Q: The target is excinuclease ABC subunit C from Bacteroidota: MNYFYILFSENLNQYYVGHTSESLEERLRKHLSNHSGFTGKTKDWIVVYFEEFETKSLAYKRELEVKKWKSKVRIIKLIKSSAG

The starting design is a 63-residue minibinder: QPADRISSAADLSPEERERLARSSQASVYRLMEERGMTVAEVADQYHMFPRNLRRFIVHFIRQ

Here is the predicted structure of the unmutated complex.
Amino acid sequence: MNYFYILFSENLNQYYVGHTSESLEERLRKHLSNHSGFTGKTKDWIVVYFEEFETKSLAYKRELEVKKWKSKVRIIKLIKSSAG
Amino acid sequence: QPADRISSAADLSPEERERLARSSQASVYRLMEERGMTVAEVADQYHMFPRNLRRFIVHFIRQ
């Protein structure tokens, strides 16, 4: 299974948008254990949204679409959708 | 066990608590257990609907 996902850090008040072909658990453990990337700035990242996709390419396309919004308001609206 | 019924740490079995606490989403468990927050309170803090947080909790317990 492939995922598009959004993380939020309360400490940073920031969202992170990504995709993965790994399980969400494996990918998120890497974010929380890796001290060198953007997500390594803090340990309070939680998943606030994800969508499942049949292929990595579809999940990546979704990530690119959401990144193009450049809008915290639109990200919050997506996170608050009933679809989850 | 159903996601729709989870409103606090007390609604999780001991095994479910351990799985969530050992998961990448352990921060959600600590807010619920250590700070006594409900799912609704945690969801509000993270700008999400409680039903979505319940579904995500179940996802990470069942990994």

How does it sit?

A: It lies across the target's strands and an adjoining helix. Binder Q25, Y46, M48, F56 and H59 cover the target's I46 to F50 stretch, while binder S24 and F60 meet the target's helical E25 and L28. All structures and outcomes here are computed, not measured.

Q: Binder loop residues S24 and Q25 hydrogen-bond to target E25 and the V47 backbone, respectively. What's the verdict on S24W+Q25W: tighter, looser or the same?

A: Much looser, by prediction, with no reliable placement. Two tryptophans may be too bulky for this loop.

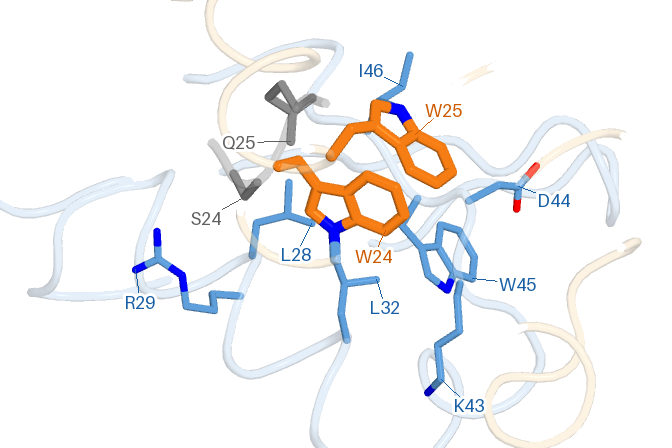
S24W+Q25W near target L28 and I46, with old side chains gray, new ones orange and target residues blue. Here and below, any dashes link polar atoms that lie close in one sampled model; the text counts only contacts that most of the models share.

Q: Binder M48 rests on target V48, and binder N52 bonds to the target's S81 backbone. Could M48V+N52S cost some grip?

A: Yes, the predicted grip loosens greatly. Shorter side chains might fall short of their partners, but no dependable pose shows this.

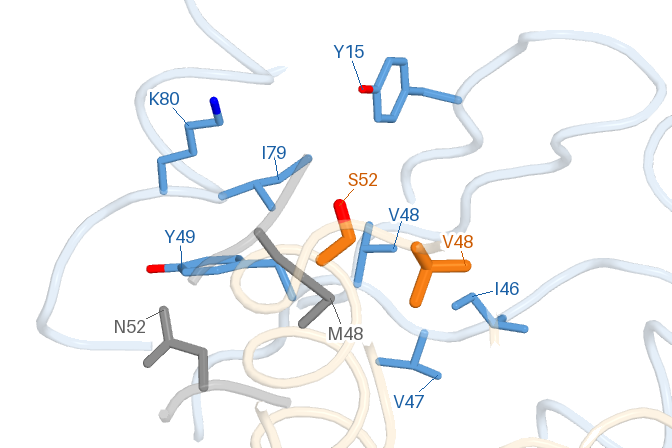
M48V+N52S laid onto the earlier pose, near target V48 and I79.

Q: Binder F56, in helix 4, covers target V48, Y49, F50 and G84. What's M48W+F56I likely to do to binding?

A: Likely diminish it. The docking is uncertain, so contacts offer no explanation.

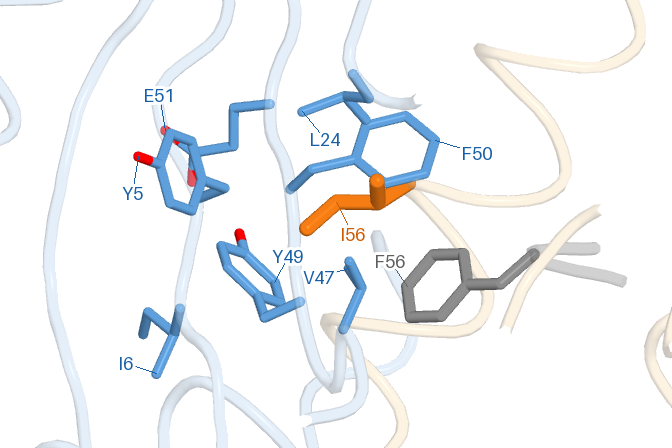
F56I laid onto the earlier pose, near target V47 and F50.

Q: Binder S7 has no stable contact, S27 in helix 2 grazes target K43, D44 and I46, and Q45 in helix 3 hydrogen-bonds to target E10. Does S7R+S27R+Q45R compromise binding?

A: No, it's a predicted improvement, and replaces the start as the reference for further swaps. R27 lies against target D44 and I46, while R45 forms a salt bridge with target E10, which binder Y46 now touches too. Positive charge plausibly suits these acidic loops, though no single swap can take credit.

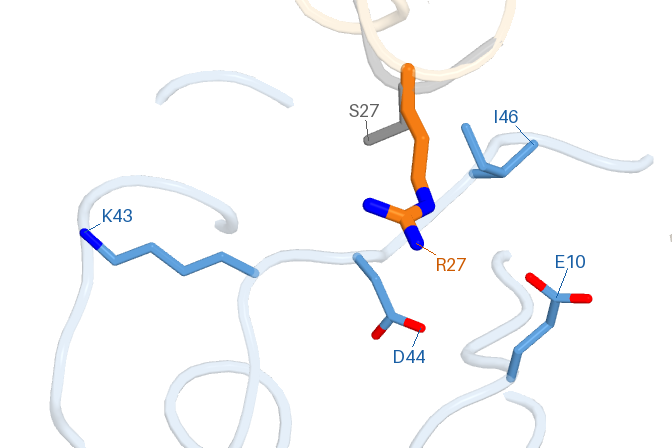
S27R beside target D44 and I46.

Q: Binder S24 touches target E25 and L28, and loop residue F49 leans on target K80. Does S24G+F49S undermine what the reference does well?

A: Yes, severely, in the prediction. G24 keeps only the backbone bond to target E25, S49 has no lasting partner, and binder R22 loses target R29. These losses may matter in combination.

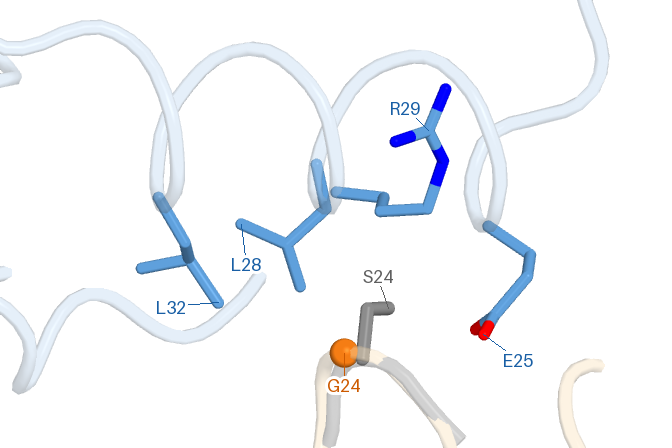
S24G beside target E25 and L28.

Q: Binder R22, in helix 1, bonds through its backbone to target R29, while F56 and H59 share target F50. Is R22E+F56M+H59D tighter, looser or the same?

A: Far looser, as modelled. E22 disengages, M56 shifts to target V47, and D59 only skims target F50. Binder F60 also loses target L28. Placing a carboxylate against an aromatic patch is probably costly.

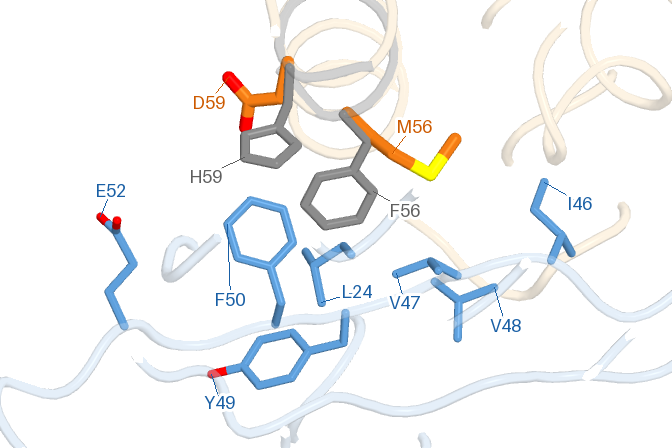
F56M+H59D near target V47 and F50.

Q: Binder F60, in helix 4, nestles among target L24, E25, L28 and V47. Could R22H+F60R weaken the hold?

A: Yes, the computed hold weakens sharply, leaving no trustworthy pose. Arginine's charge probably suits that largely hydrophobic site poorly, though R22H may contribute.

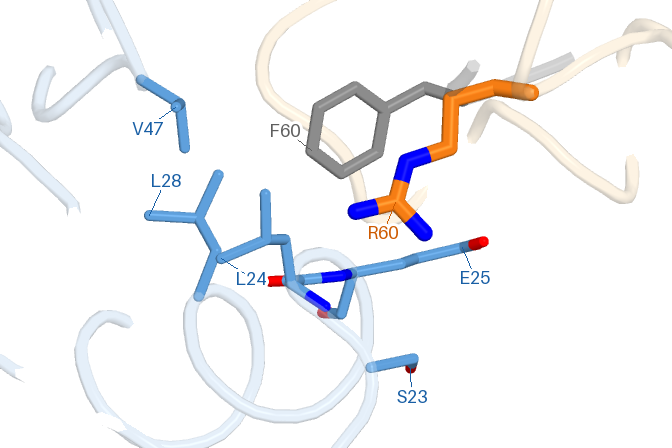
F60R near target L24, L28 and V47.

Q: Binder Y46, in helix 3, contacts target F8, E10, I46 and V48. What should Y46W+F60L do to binding?

A: Likely diminish it greatly. No convincing placement emerges. Both side chains remain hydrophobic, so shape may matter at either site.

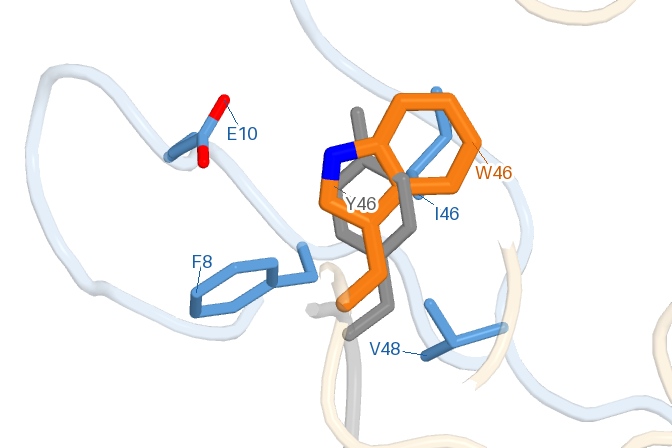
Y46W near target F8 and I46.

Q: Binder R45 pairs with target E10, and H59, in helix 4, sits against target Y3 and F50. Does R45K+H59N compromise binding relative to the reference?

A: Yes, heavily, by prediction, and the pose is unresolved. Lysine keeps the charge, so arginine's geometry or histidine's ring may be what is missed.

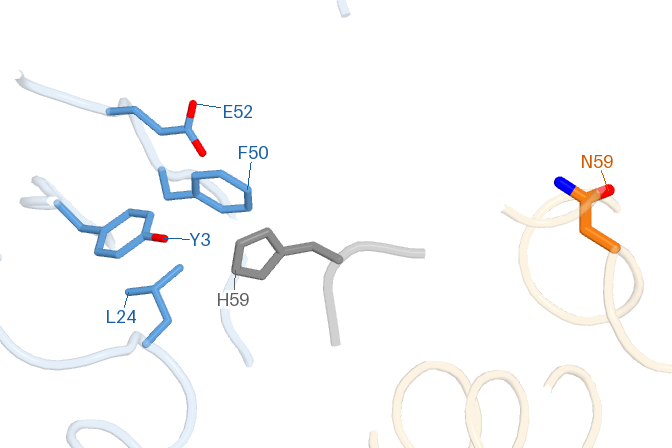
H59N laid onto the earlier pose, near target Y3 and F50.

Q: Binder Q25 lies along target I46 and V47, and F56 spans target V48 to F50. Does Q25N+F56M undermine the reference?

A: Yes, binding is expected to weaken. N25 keeps the bond to the target's V47 backbone but packs against L28 and I46, while M56 touches only target V47. New hydrogen bonds appear elsewhere, so the contacts don't readily explain the loss.

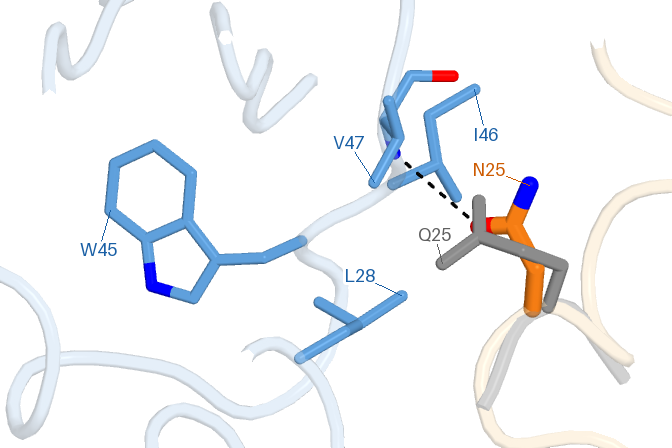
Q25N beside target L28, I46 and V47.

Q: With binder F49 on target K80 and F56 on that same strand, what's the verdict on F49S+F56M?

A: Tighter, as predicted, and it becomes the reference. S49 touches target K80 and hydrogen-bonds to the S81 backbone, while M56 just brushes target V47 and F50. The new bond may help, but both swaps also occur in losing variants, so context seems important.

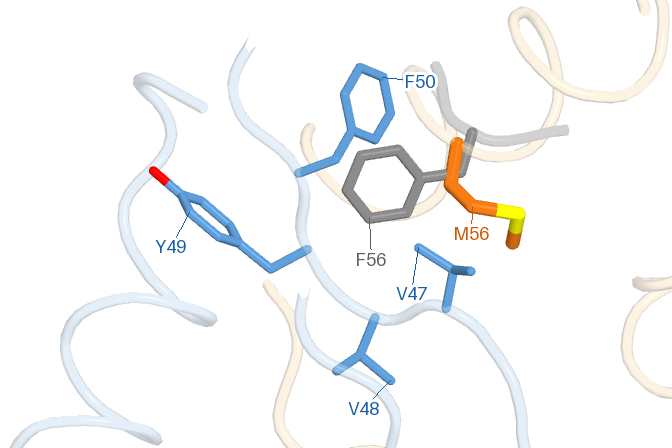
F56M near target V47 and F50.

Q: Binder S24 bonds to target E25, and R27 now bridges to target E10 while touching D44 and I46. Could S24D+R27K cost some grip?

A: Yes, the modelled grip loosens. D24 touches target L28 and L32 but loses the E25 bonds, and K27 only bonds to the target's D44 backbone. Repulsion between acids and the lost salt bridge are plausible causes.

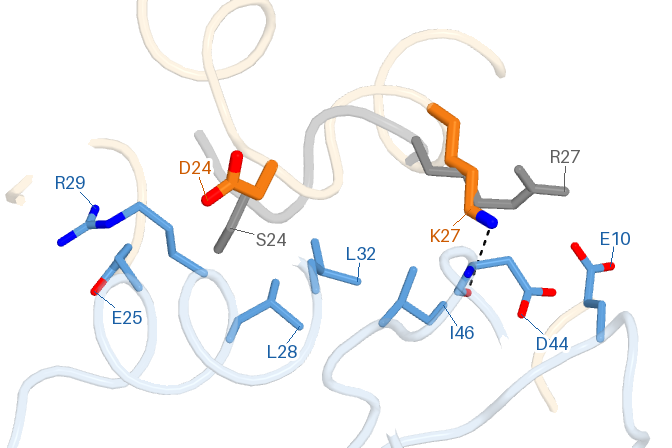
S24D+R27K near target E10, E25 and D44.

Q: Binder N52 now meets target Y49 and the I79 backbone, and M56 makes only glancing contact. What's N52M+M56V likely to do?

A: Likely enhance binding, and this is the new reference. M52 stays against target Y49 without the hydrogen bond, and V56 settles onto target V47 and F50. Compact, branched valine may fit the strand better, though its effect isn't isolated.

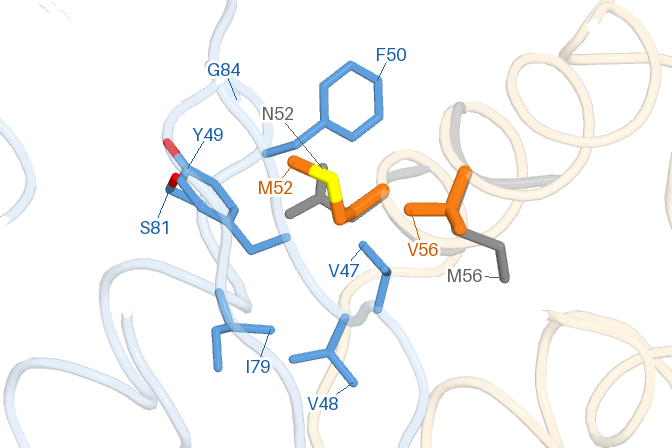
N52M+M56V beside target V47, Y49 and F50.

Q: Binder Q25 still bonds to target V47, and H59 contacts target Y3, L24 and F50. Does Q25N+H59L compromise binding?

A: Yes, the predicted loss is large. The binder docks differently, with N25 against target S82 and L59 scarcely reaching it. The original pair may help fix the orientation.

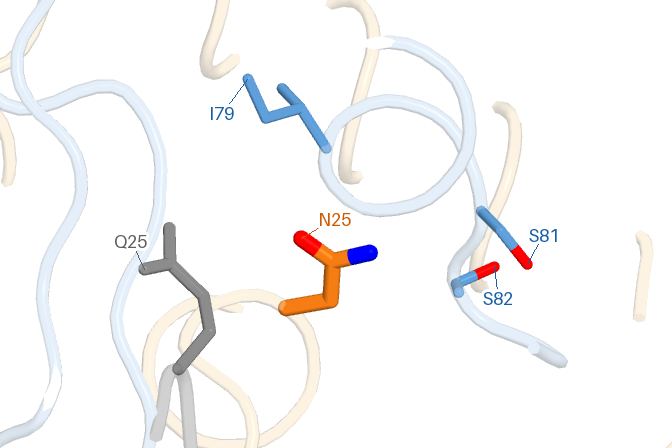
Q25N near target S82, with the old binder laid onto the new pose.

Q: Binder loop residue H47 grazes target Y15, I76, I79 and K80, and M52 rests on target Y49. Does Q25N+H47F+M52N undermine the reference?

A: No, it keeps pace in the prediction, and the reference stays. N25 retains the bond to target V47, F47 lies against target I76 and K80, and N52 bonds to the target's V48 and I79 backbones. Gains and losses may cancel.

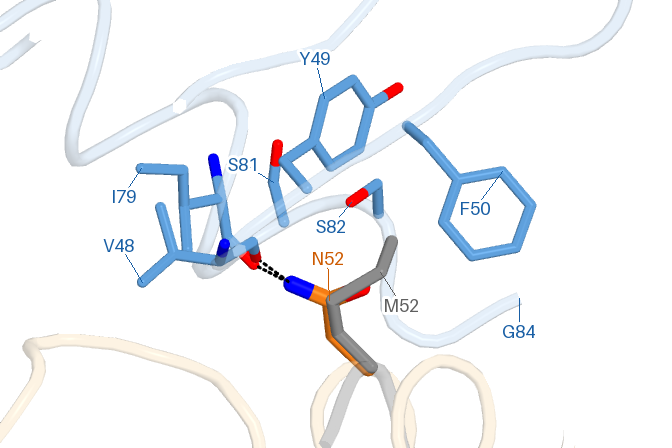
M52N near target V48, Y49 and I79.

Q: Binder S24 engages target E25, L28 and R29, with M52 and H59 placed as before. Is S24G+M52N+H59F tighter, looser or the same?

A: About the same, as computed, so it isn't kept. G24 retains only its backbone bond to target E25, N52 bonds to target V48 and I79, and F59 keeps histidine's partners. A flat ring may be what position 59 needs.

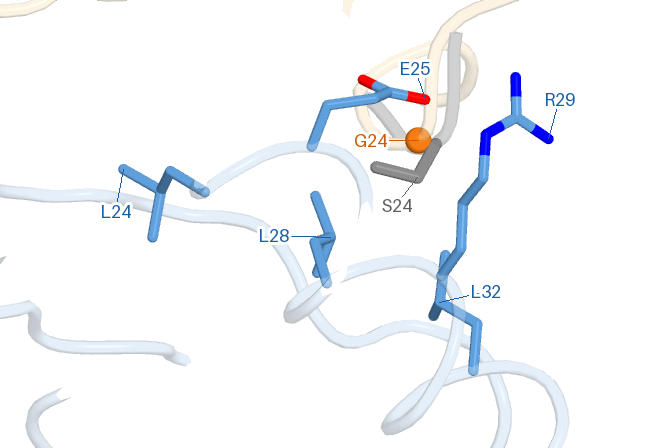
S24G near target E25, L28 and R29.

Q: Could S24G+M52N alone, disturbing those same contacts with target E25 and Y49, loosen the grip?

A: No, the predicted grip stays about level, and the reference stands. G24 and N52 make the same hydrogen bonds as in the previous variant, and the matching outcome suggests H59F is roughly neutral.

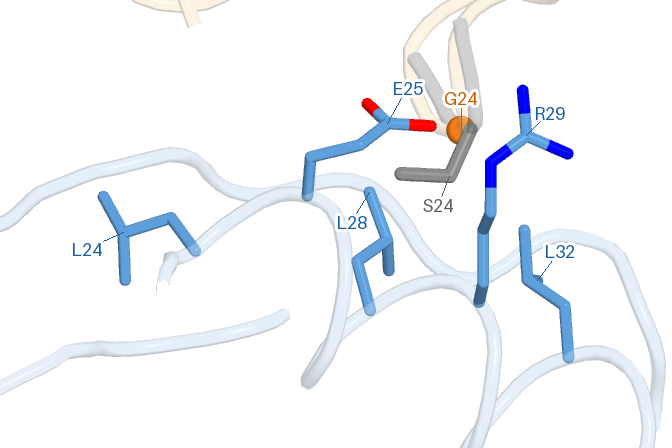
S24G beside target L24, E25 and L28.

Q: Which design ranks highest overall?

A: The one carrying S7R+S27R+Q45R+F49S+N52M+F56V, predicted to bind far better than the start, with a confidently modelled interface: QPADRIRSAADLSPEERERLARSSQARVYRLMEERGMTVAEVADRYHMSPRMLRRVIVHFIRQ

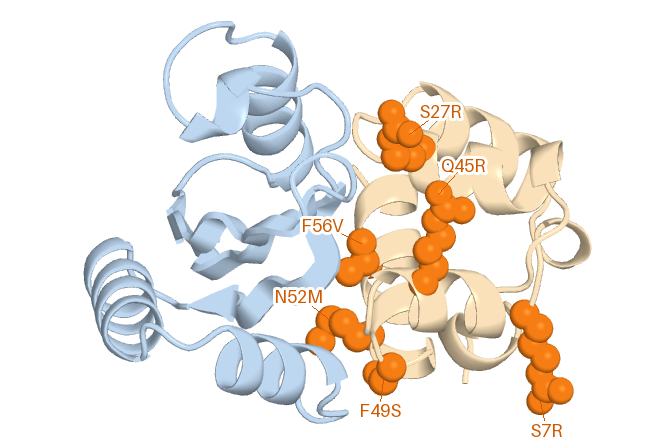
The final complex, with the target pale blue, the binder pale orange and side chains differing from the start as orange spheres.

Q: What does this target want from a binder?

A: The predictions favor a ring-rich contact surface: binder F60 against target L24, L28 and V47, binder Y46 against target F8 and I46, and histidine or phenylalanine at 59 against target Y3 and F50. They also favor binder Q25 bonding to the target's V47 backbone, and arginines at 27 and 45 facing target D44 and E10. Binder position 56 can be as small as valine, and serine at 49 and glycine at 24 are tolerated in some settings.

Most swaps come in groups, so the warnings are inferences: avoid tryptophans at binder 24 and 25, acids at 24 or 59, and losing the rings at 59 and 60.